The target, a nuclear transport factor 2 family protein from Acidobacteriota, poses a problem of mixed chemistry. Its strands expose hydrophobic side chains among lysines and polar loops, so a binder must cover nonpolar surface without leaving polar groups buried and unpaired. The starting binder is a helical miniprotein of 92 residues. All structures and binding effects here are computed, not measured, and may be mistaken.

Target sequence: MIRPLSCLLMPALLLAAPTPKNLSPAGTVERQIELFNAHDLEGFLALFADDVEVSEIPGTSAPTGKARLRELYAERFRANPDLHASAKAQMLSGTFVIQKEVIKGRAGKSDPLEALVIYQVKAGKIVKMWGLRD

Starting binder: SEEEEDEDERKERILKSLMKIIEEMKEEDKEYPKEVRKFIALIFALIMDSSTSISERVREKIRKYMKEFGVDEDEVKEFAKKVEKKDEDEDE

Predicted complex (target, then binder):
């Protein structure tokens, strides 16, 4: 079932005119958290490479792609209007950003979700992301 | 003991996955320094802090990696406390 696109048109492009060229790996991840917290789906997705790989530890990584992320996060934002992420314990190594993330506001869940998240960032875009939940 | 075996296998798979990521970090950042060591300490703290007992087999694997990367067990414990209770970006 395809929803009408009128809700997502045009003004988001002006808001999402990101300039990833200026962002370090840490800046890219920080911006991604900000857009996640704004529930700005297209802005959030703009920080990912088209062929981004996303995996859960201890699983194997699999090609996910931005189109798949759009589907997953559209539903996640819709289902969880109070969803909020914060980051702590950040470490940086080259193009890698590692941090502990705390997700609050999941519908039906009073306890926050904690995960170790590892990002690899190239040219201002997240090319790989691994998650290890507590 | 049966639940411990399943947790053992899960923790070993977690360790294996994380070590692969560390190898990718080494290939890119030729420098094998404090930040990689801190990352390894964080990994071990998270595994040890998962609120379940850690079998001696998993503990031995952790010790092997700690020795390989020069990470001290006290360092892991200290780091685990900082991550769990205190936000390092906060005003402390």
């Amino acid at each position: 079932m395809i929803r009408p696109l009128s809700c997502l048109l045009m003004p988001a492009l002006l808001l999402a005119a990101p300039t990833p060229k200026n962002l370090s790996p840490a800046g890219t991840v920080e911006r991604q958290i900000e857009l996640f917290n704004a529930h700005d789906l297209e802005g959030f997705l703009a920080l990912f490479a088209d062929d981004v790989e996303v995996s859960e530890i201890p699983g194997t990584s699999a090609p996910t792609g931005k189109a798949r992320l759009r589907e997953l996060y559209a539903e996640r934002f819709r289902a969880n209007p109070d969803l909020h992420a914060s980051a702590k314990a950040q470490m940086l190594s080259g193009t890698f950003v590692i941090q502990k993330e705390v997700i609050k506001g999941r519908a039906g869940k009073s306890d926050p979700l904690e995960a170790l998240v590892i990002y690899q960032v190239k040219a201002g875009k997240i090319v790989k992301m691994w998650g290890l939940r507590d | 003991s049966e639940e411990e075996e399943d947790e053992d296998e899960r923790k070993e798979r977690i360790l294996k996955s994380l070590m692969k990521i560390i190898e990718e970090m080494k290939e890119e950042d030729k420098e094998y320094p404090k930040e990689v060591r801190k990352f390894i300490a964080l990994i071990f703290a998270l595994i040890m802090d998962s609120s379940t007992s850690i079998s001696e087999r998993v503990r031995e694997k952790i010790r092997k990696y700690m020795k390989e990367f020069g990470v001290d067990e006290d360092e892991v414990k200290e780091f685990a406390k900082k991550v769990e209770k205190k936000d390092e970006d906060e005003d402390e």

Each design is compared with its parent, the best binder up to that point. Changes are always made in the binder.

## Design 1: L42→F and S51→F

L42, in helix 2, rests against target M91 and L116, while loop residue S51 has no lasting contact. Predicted affinity is much higher with both changes, and this design becomes the parent. F42 lies against target A89, Q90, M91 and I98, and F51 stays off the target. The binder also shifts, and its E28 gains a salt bridge to target K122. The ring at 42 plausibly covers the strands better, although neither change is tested alone.

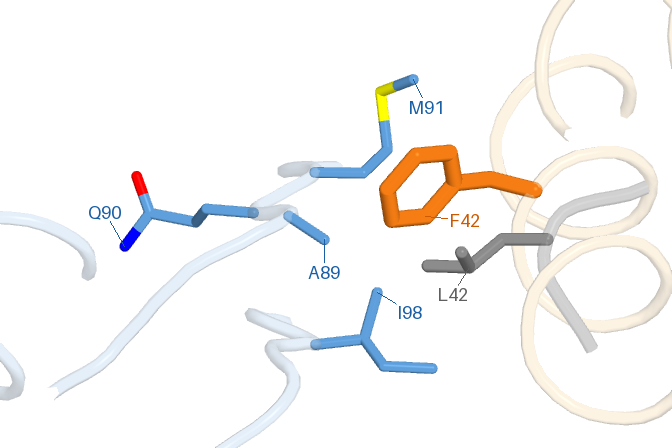
L42→F beside target A89, Q90, M91 and I98, with the old binder laid onto the new pose, the old side chain gray, the new one orange and target residues blue. Here and below, any dashes link polar atoms that lie close in one sampled model; the discussion ignores those that don't recur across predictions.

## Design 2: D29→E

D29, in helix 1, only grazes the target from S93 to F96. Glutamate is predicted to strengthen binding, and this design is the new parent. E29 contacts target G94 and F96 and forms hydrogen bonds with T95, including its backbone. The charge is unchanged, so the extra methylene probably helps by bringing the carboxylate within reach of the loop.

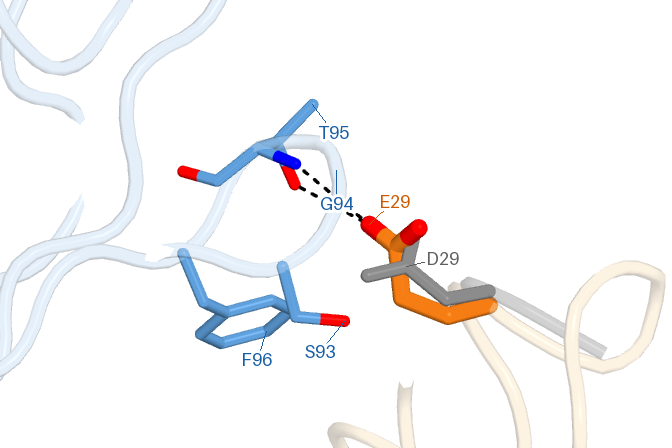
D29→E with target S93, G94, T95 and F96.

## Design 3: S17→E

S17, in helix 1, touches target P58 and hydrogen-bonds to the backbone of G59. The variant comes out behind in the prediction. E17 keeps both interactions and reaches target I57, but binder L18 and I21 lose hold of that residue. A charged side chain may be a poor substitute for their hydrophobic cover.

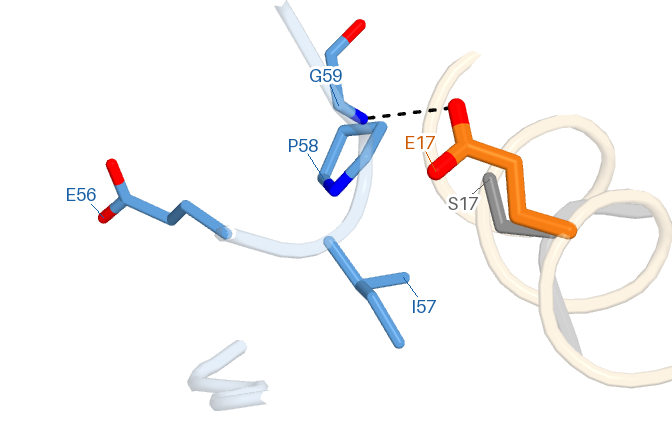
S17→E with target E56, I57, P58 and G59.

## Design 4: M25→I and E29→V

In helix 1, M25 leans on target F96, and E29 hydrogen-bonds to target T95. The modelled interaction gets weaker. I25 still meets F96, but V29 has no persistent contact, and binder I21 leaves target I118. Valine's side chain cannot hydrogen-bond, which offers a likely explanation, though I25 may contribute.

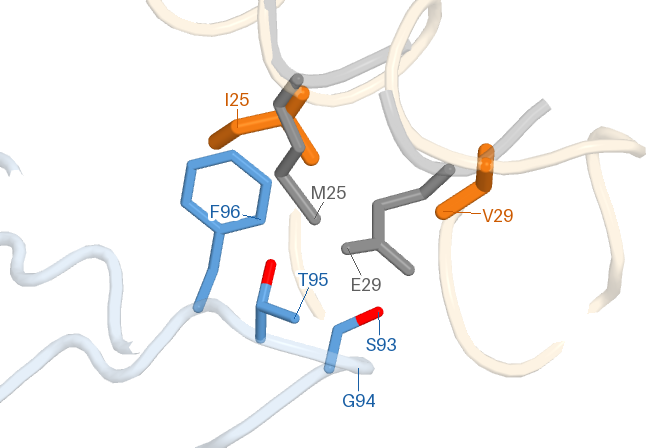
M25→I and E29→V with target S93, G94, T95 and F96.

## Design 5: I21→F

I21, in helix 1, sits among target I57, I118 and W130. With phenylalanine, predicted affinity is about the same, so the parent stays. F21 keeps I118 and W130 and exchanges I57 for F96 and K128. Nearby binder residues gain target W130 but lose P58, and these effects may cancel.

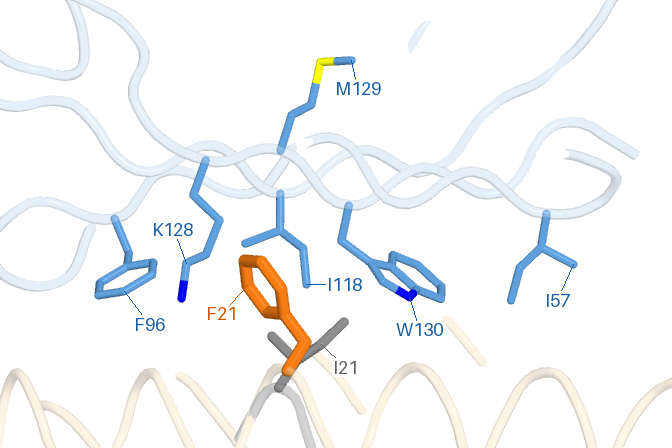
I21→F with target I57, F96, I118, K128, M129 and W130.

## Design 6: I21→L and F79→W

I21 spans target I57, I118 and W130, and F79, in helix 4, touches target M91. This design ranks worse. W79 retains M91, whereas L21 no longer reaches I57, and binder S17 slips off target P58. Unlike phenylalanine, leucine gains nothing in exchange, which may matter, but the bulkier W79 could also be responsible.

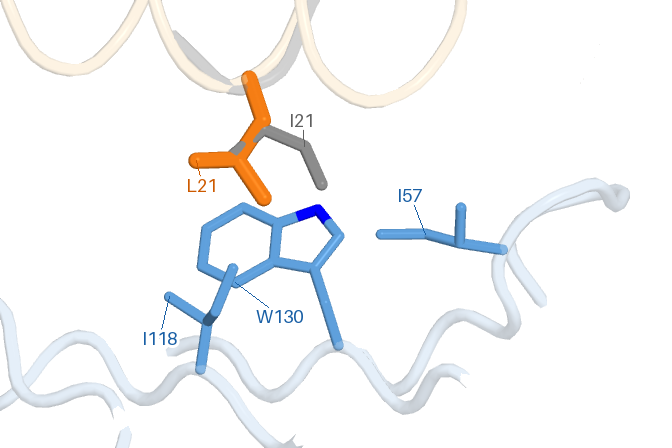
I21→L with target I57, I118 and W130.

## Design 7: D87→Q

D87, in a binder loop, brushes target K88. Predicted binding is essentially unchanged. Q87 makes closer contact with K88, but this peripheral touch appears to add little, and the change is not kept.

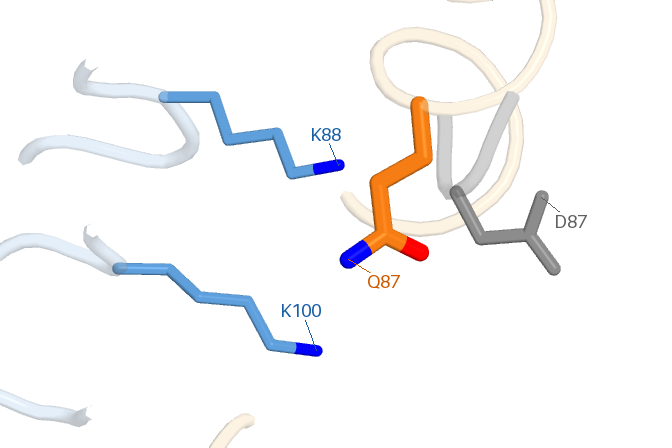
D87→Q with target K88 and K100.

## Design 8: D89→Y

Loop residue D89 has no regular partner on the target. The variant comes out level with the parent in the prediction and is set aside. Y89 finds no partner either, so its ring presumably has nothing to bury.

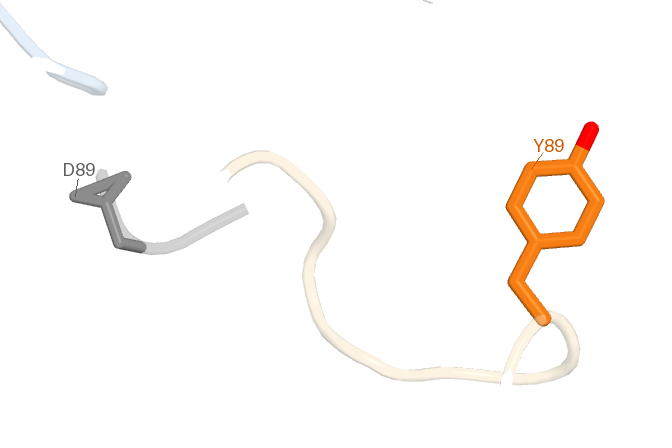
D89→Y, with the old binder laid onto the new pose and no target residue near enough to draw.

## Design 9: I21→L and F39→M

I21 meets target I57, I118 and W130, while F39, in helix 2, covers target M91, L92, S93, F96, V97 and I98. Together the changes are predicted to weaken binding. L21 retains only W130, and M39 only S93 and I98. Both hydrophobic patches are less well covered, and either loss could account for the result.

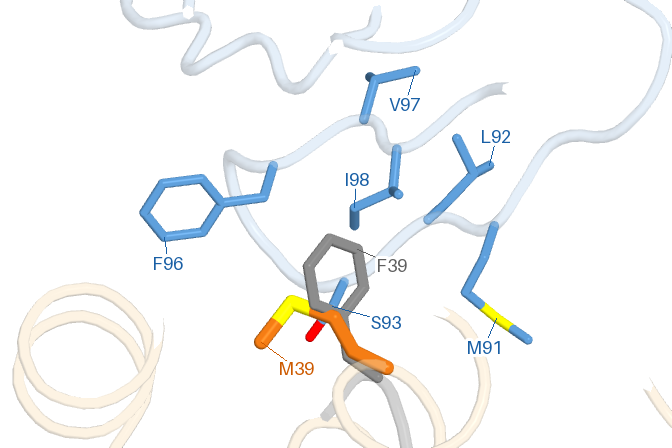
F39→M with target M91, L92, S93, F96, V97 and I98.

## Design 10: F39→D

Here the ring of F39, spread over the target from M91 to I98, is replaced on its own. Predicted affinity is far lower. D39 touches only M91, and binder E29 loses its hydrogen bond to the backbone of target T95. A short carboxylate probably both uncovers the hydrophobic patch and pays to shed water beside it.

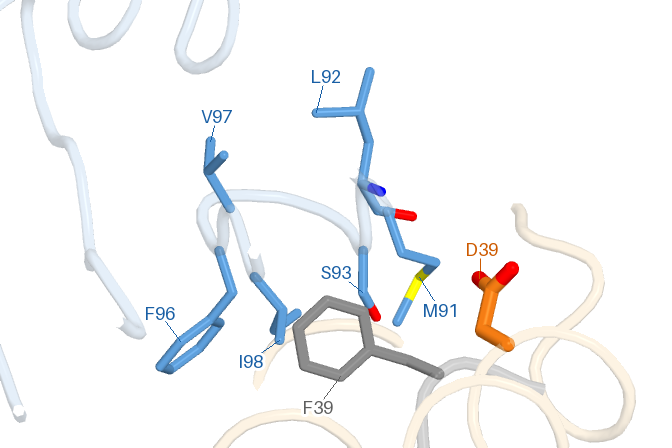
F39→D with target M91, L92, S93, F96, V97 and I98.

## Design 11: E24→W and D89→M

E24, in helix 1, lies against target W130 and forms a salt bridge with K128, while D89 is off the interface. The design ranks about even with the parent, which is retained. W24 still touches both target residues, adds F96 and hydrogen-bonds to Q120, and M89 contacts nothing. The new interactions may simply repay the lost salt bridge.

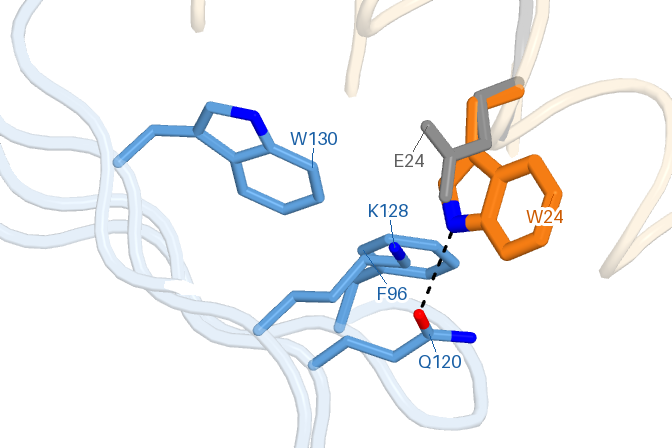
E24→W with target F96, Q120, K128 and W130.

## Design 12: E28→W

E28, in helix 1, pairs with target K122 in a salt bridge. The design comes out far behind in the prediction. The binder cannot be placed reliably, so no new contacts can be read. Lost charge pairing and added bulk are both possible causes.

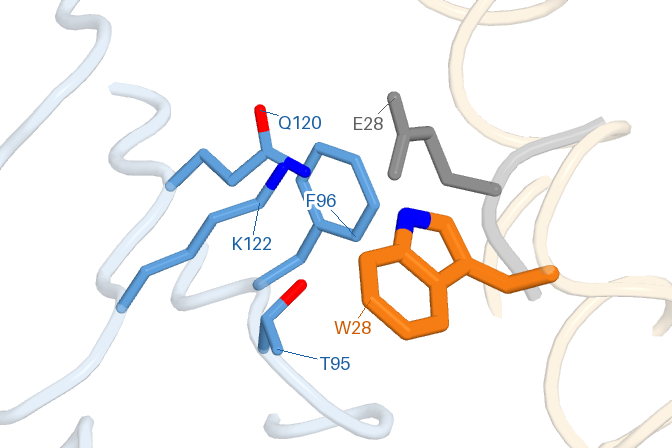
E28→W with target T95, F96, Q120 and K122.

## Design 13: I21→W and E35→L

I21 fits against target I57, I118 and W130, and E35, in helix 2, skims target S93. The modelled interaction gets much weaker. L35 remains marginal, while W21 contacts target F96, I118, K128, M129 and W130. Binder R13 and S17 lose target P58, and the hydrogen bond to G59 disappears. The indole may be too large to let helix 1 settle, although an effect of L35 cannot be excluded.

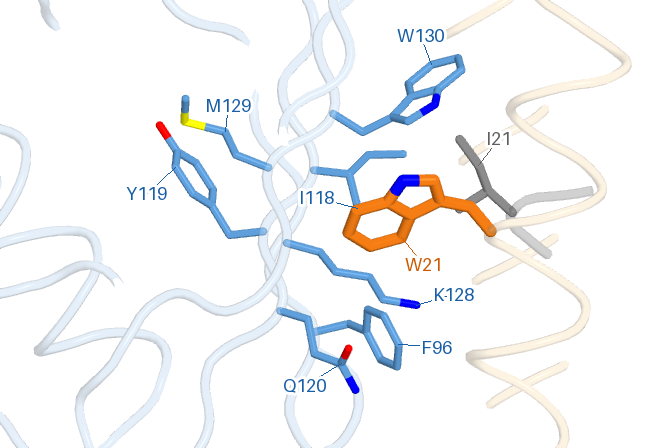
I21→W with target F96, I118, Y119, Q120, K128, M129 and W130.

## Design 14: E28→F

A smaller aromatic ring now replaces E28, the partner of target K122. This change is predicted to weaken binding greatly. Again no dependable pose emerges. Both aromatic replacements remove the negative charge, which suggests that the salt bridge matters, though either ring might also crowd the site.

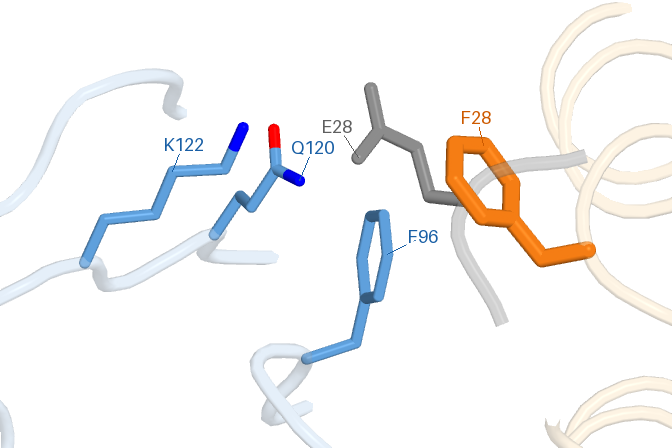
E28→F with target F96, Q120 and K122, the variant laid onto the parent's pose.

## Design 15: D49→S and F79→M

D49, in helix 2, forms a salt bridge with target K100, and F79 rests on target M91. Predicted affinity hardly moves, and neither change is carried forward. S49 is almost out of reach of K100, and M79 leaves the target. Binder D87 now pairs with K100, perhaps making up for the lost bridge.

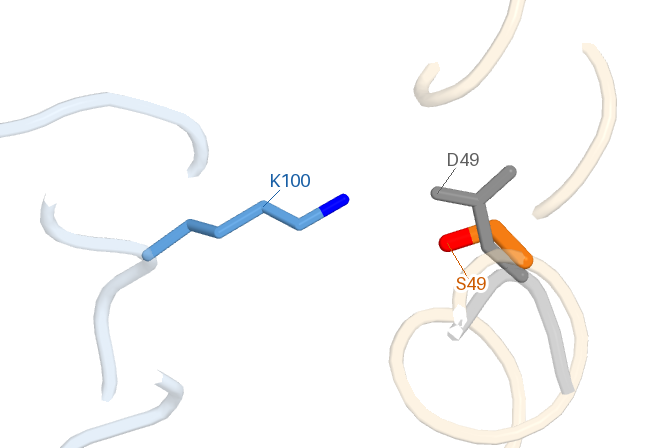
D49→S with target K100.

## Design 16: I21→M and E28→H

I21 contacts target I57, I118 and W130, and E28 pairs with target K122. This design ranks far worse. M21 keeps I118 and W130, H28 only grazes target Q120, and binder S17 loses its hydrogen bond to target G59. The result fits a need for a carboxylate at 28, but M21 may share the cost.

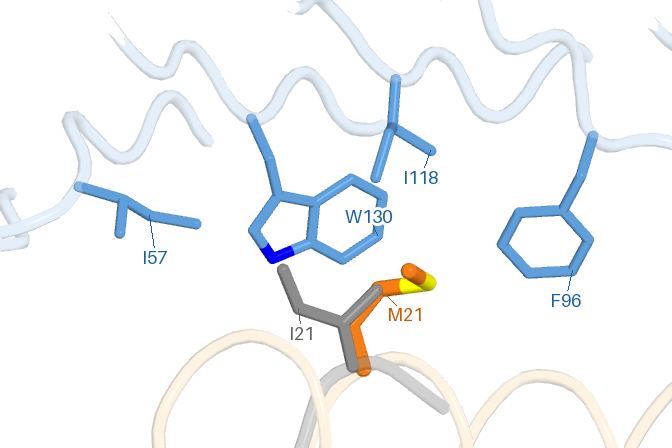
I21→M with target I57, F96, I118 and W130.

## Design 17: R13→Q and L46→S

R13, in helix 1, lies on target P58, and L46, in helix 2, meets target I98 and L116. The modelled interaction is about as strong as before, and the parent stands. Q13 keeps P58, while S46 keeps only L116. The contacts do not explain why giving up a leucine appears to cost so little.

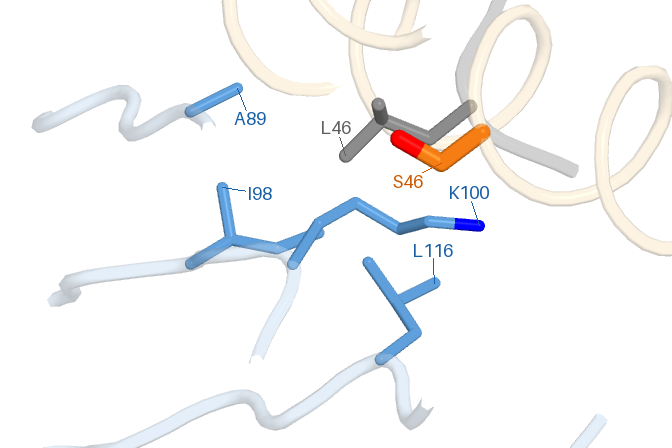
L46→S with target A89, I98, K100 and L116.

## Design 18: V36→F

V36, in helix 2, makes only glancing contact with target S93. The prediction shows no real difference, so the change is dropped. F36 is equally marginal, and its added bulk seems to find no surface to cover.

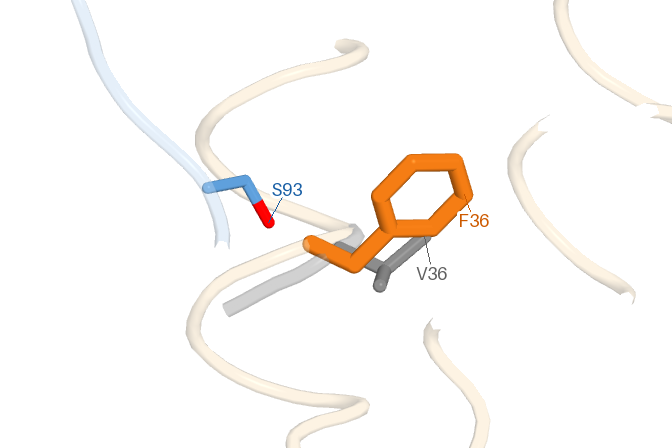
V36→F with target S93.

## What the target wants

The best binder overall is design 2, which carries L42→F, S51→F and D29→E. It ranks far better than the start, and its interface is predicted with confidence.

Final binder: SEEEEDEDERKERILKSLMKIIEEMKEEEKEYPKEVRKFIAFIFALIMDSFTSISERVREKIRKYMKEFGVDEDEVKEFAKKVEKKDEDEDE

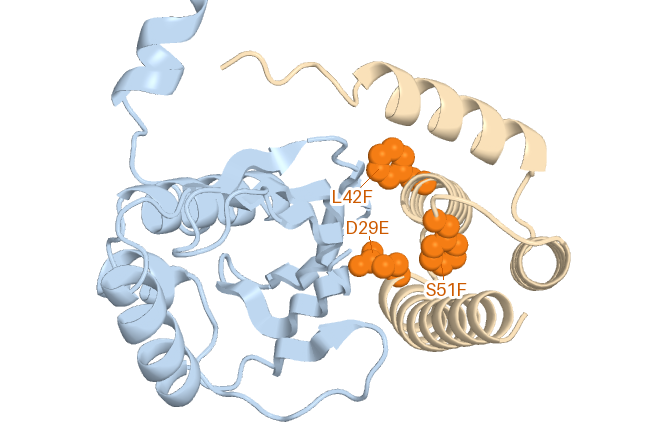
The final complex, with the target pale blue, the binder pale orange and the side chains that differ from the start as orange spheres.

The predictions favor a hydrophobic center held by well-placed polar contacts. In helix 2, binder F39 and F42 cover the strands around target M91 and I98, with the clearest evidence for F39. In helix 1, position 21 suits isoleucine or phenylalanine against target I118 and W130. The target's polar groups are best met by glutamate at binder position 28 for K122, glutamate at 29 for T95, and a small serine at 17 beside P58 and G59.

The predictions argue against acidic residues at 17 or 39 and aromatic rings at 28. Leucine, methionine and tryptophan at 21 are doubtful, though each is tested only with a second change. Binder positions 13, 24, 36, 46, 49, 87 and 89 appear tolerant, but the changes tried there, some only in pairs, bring no predicted gain.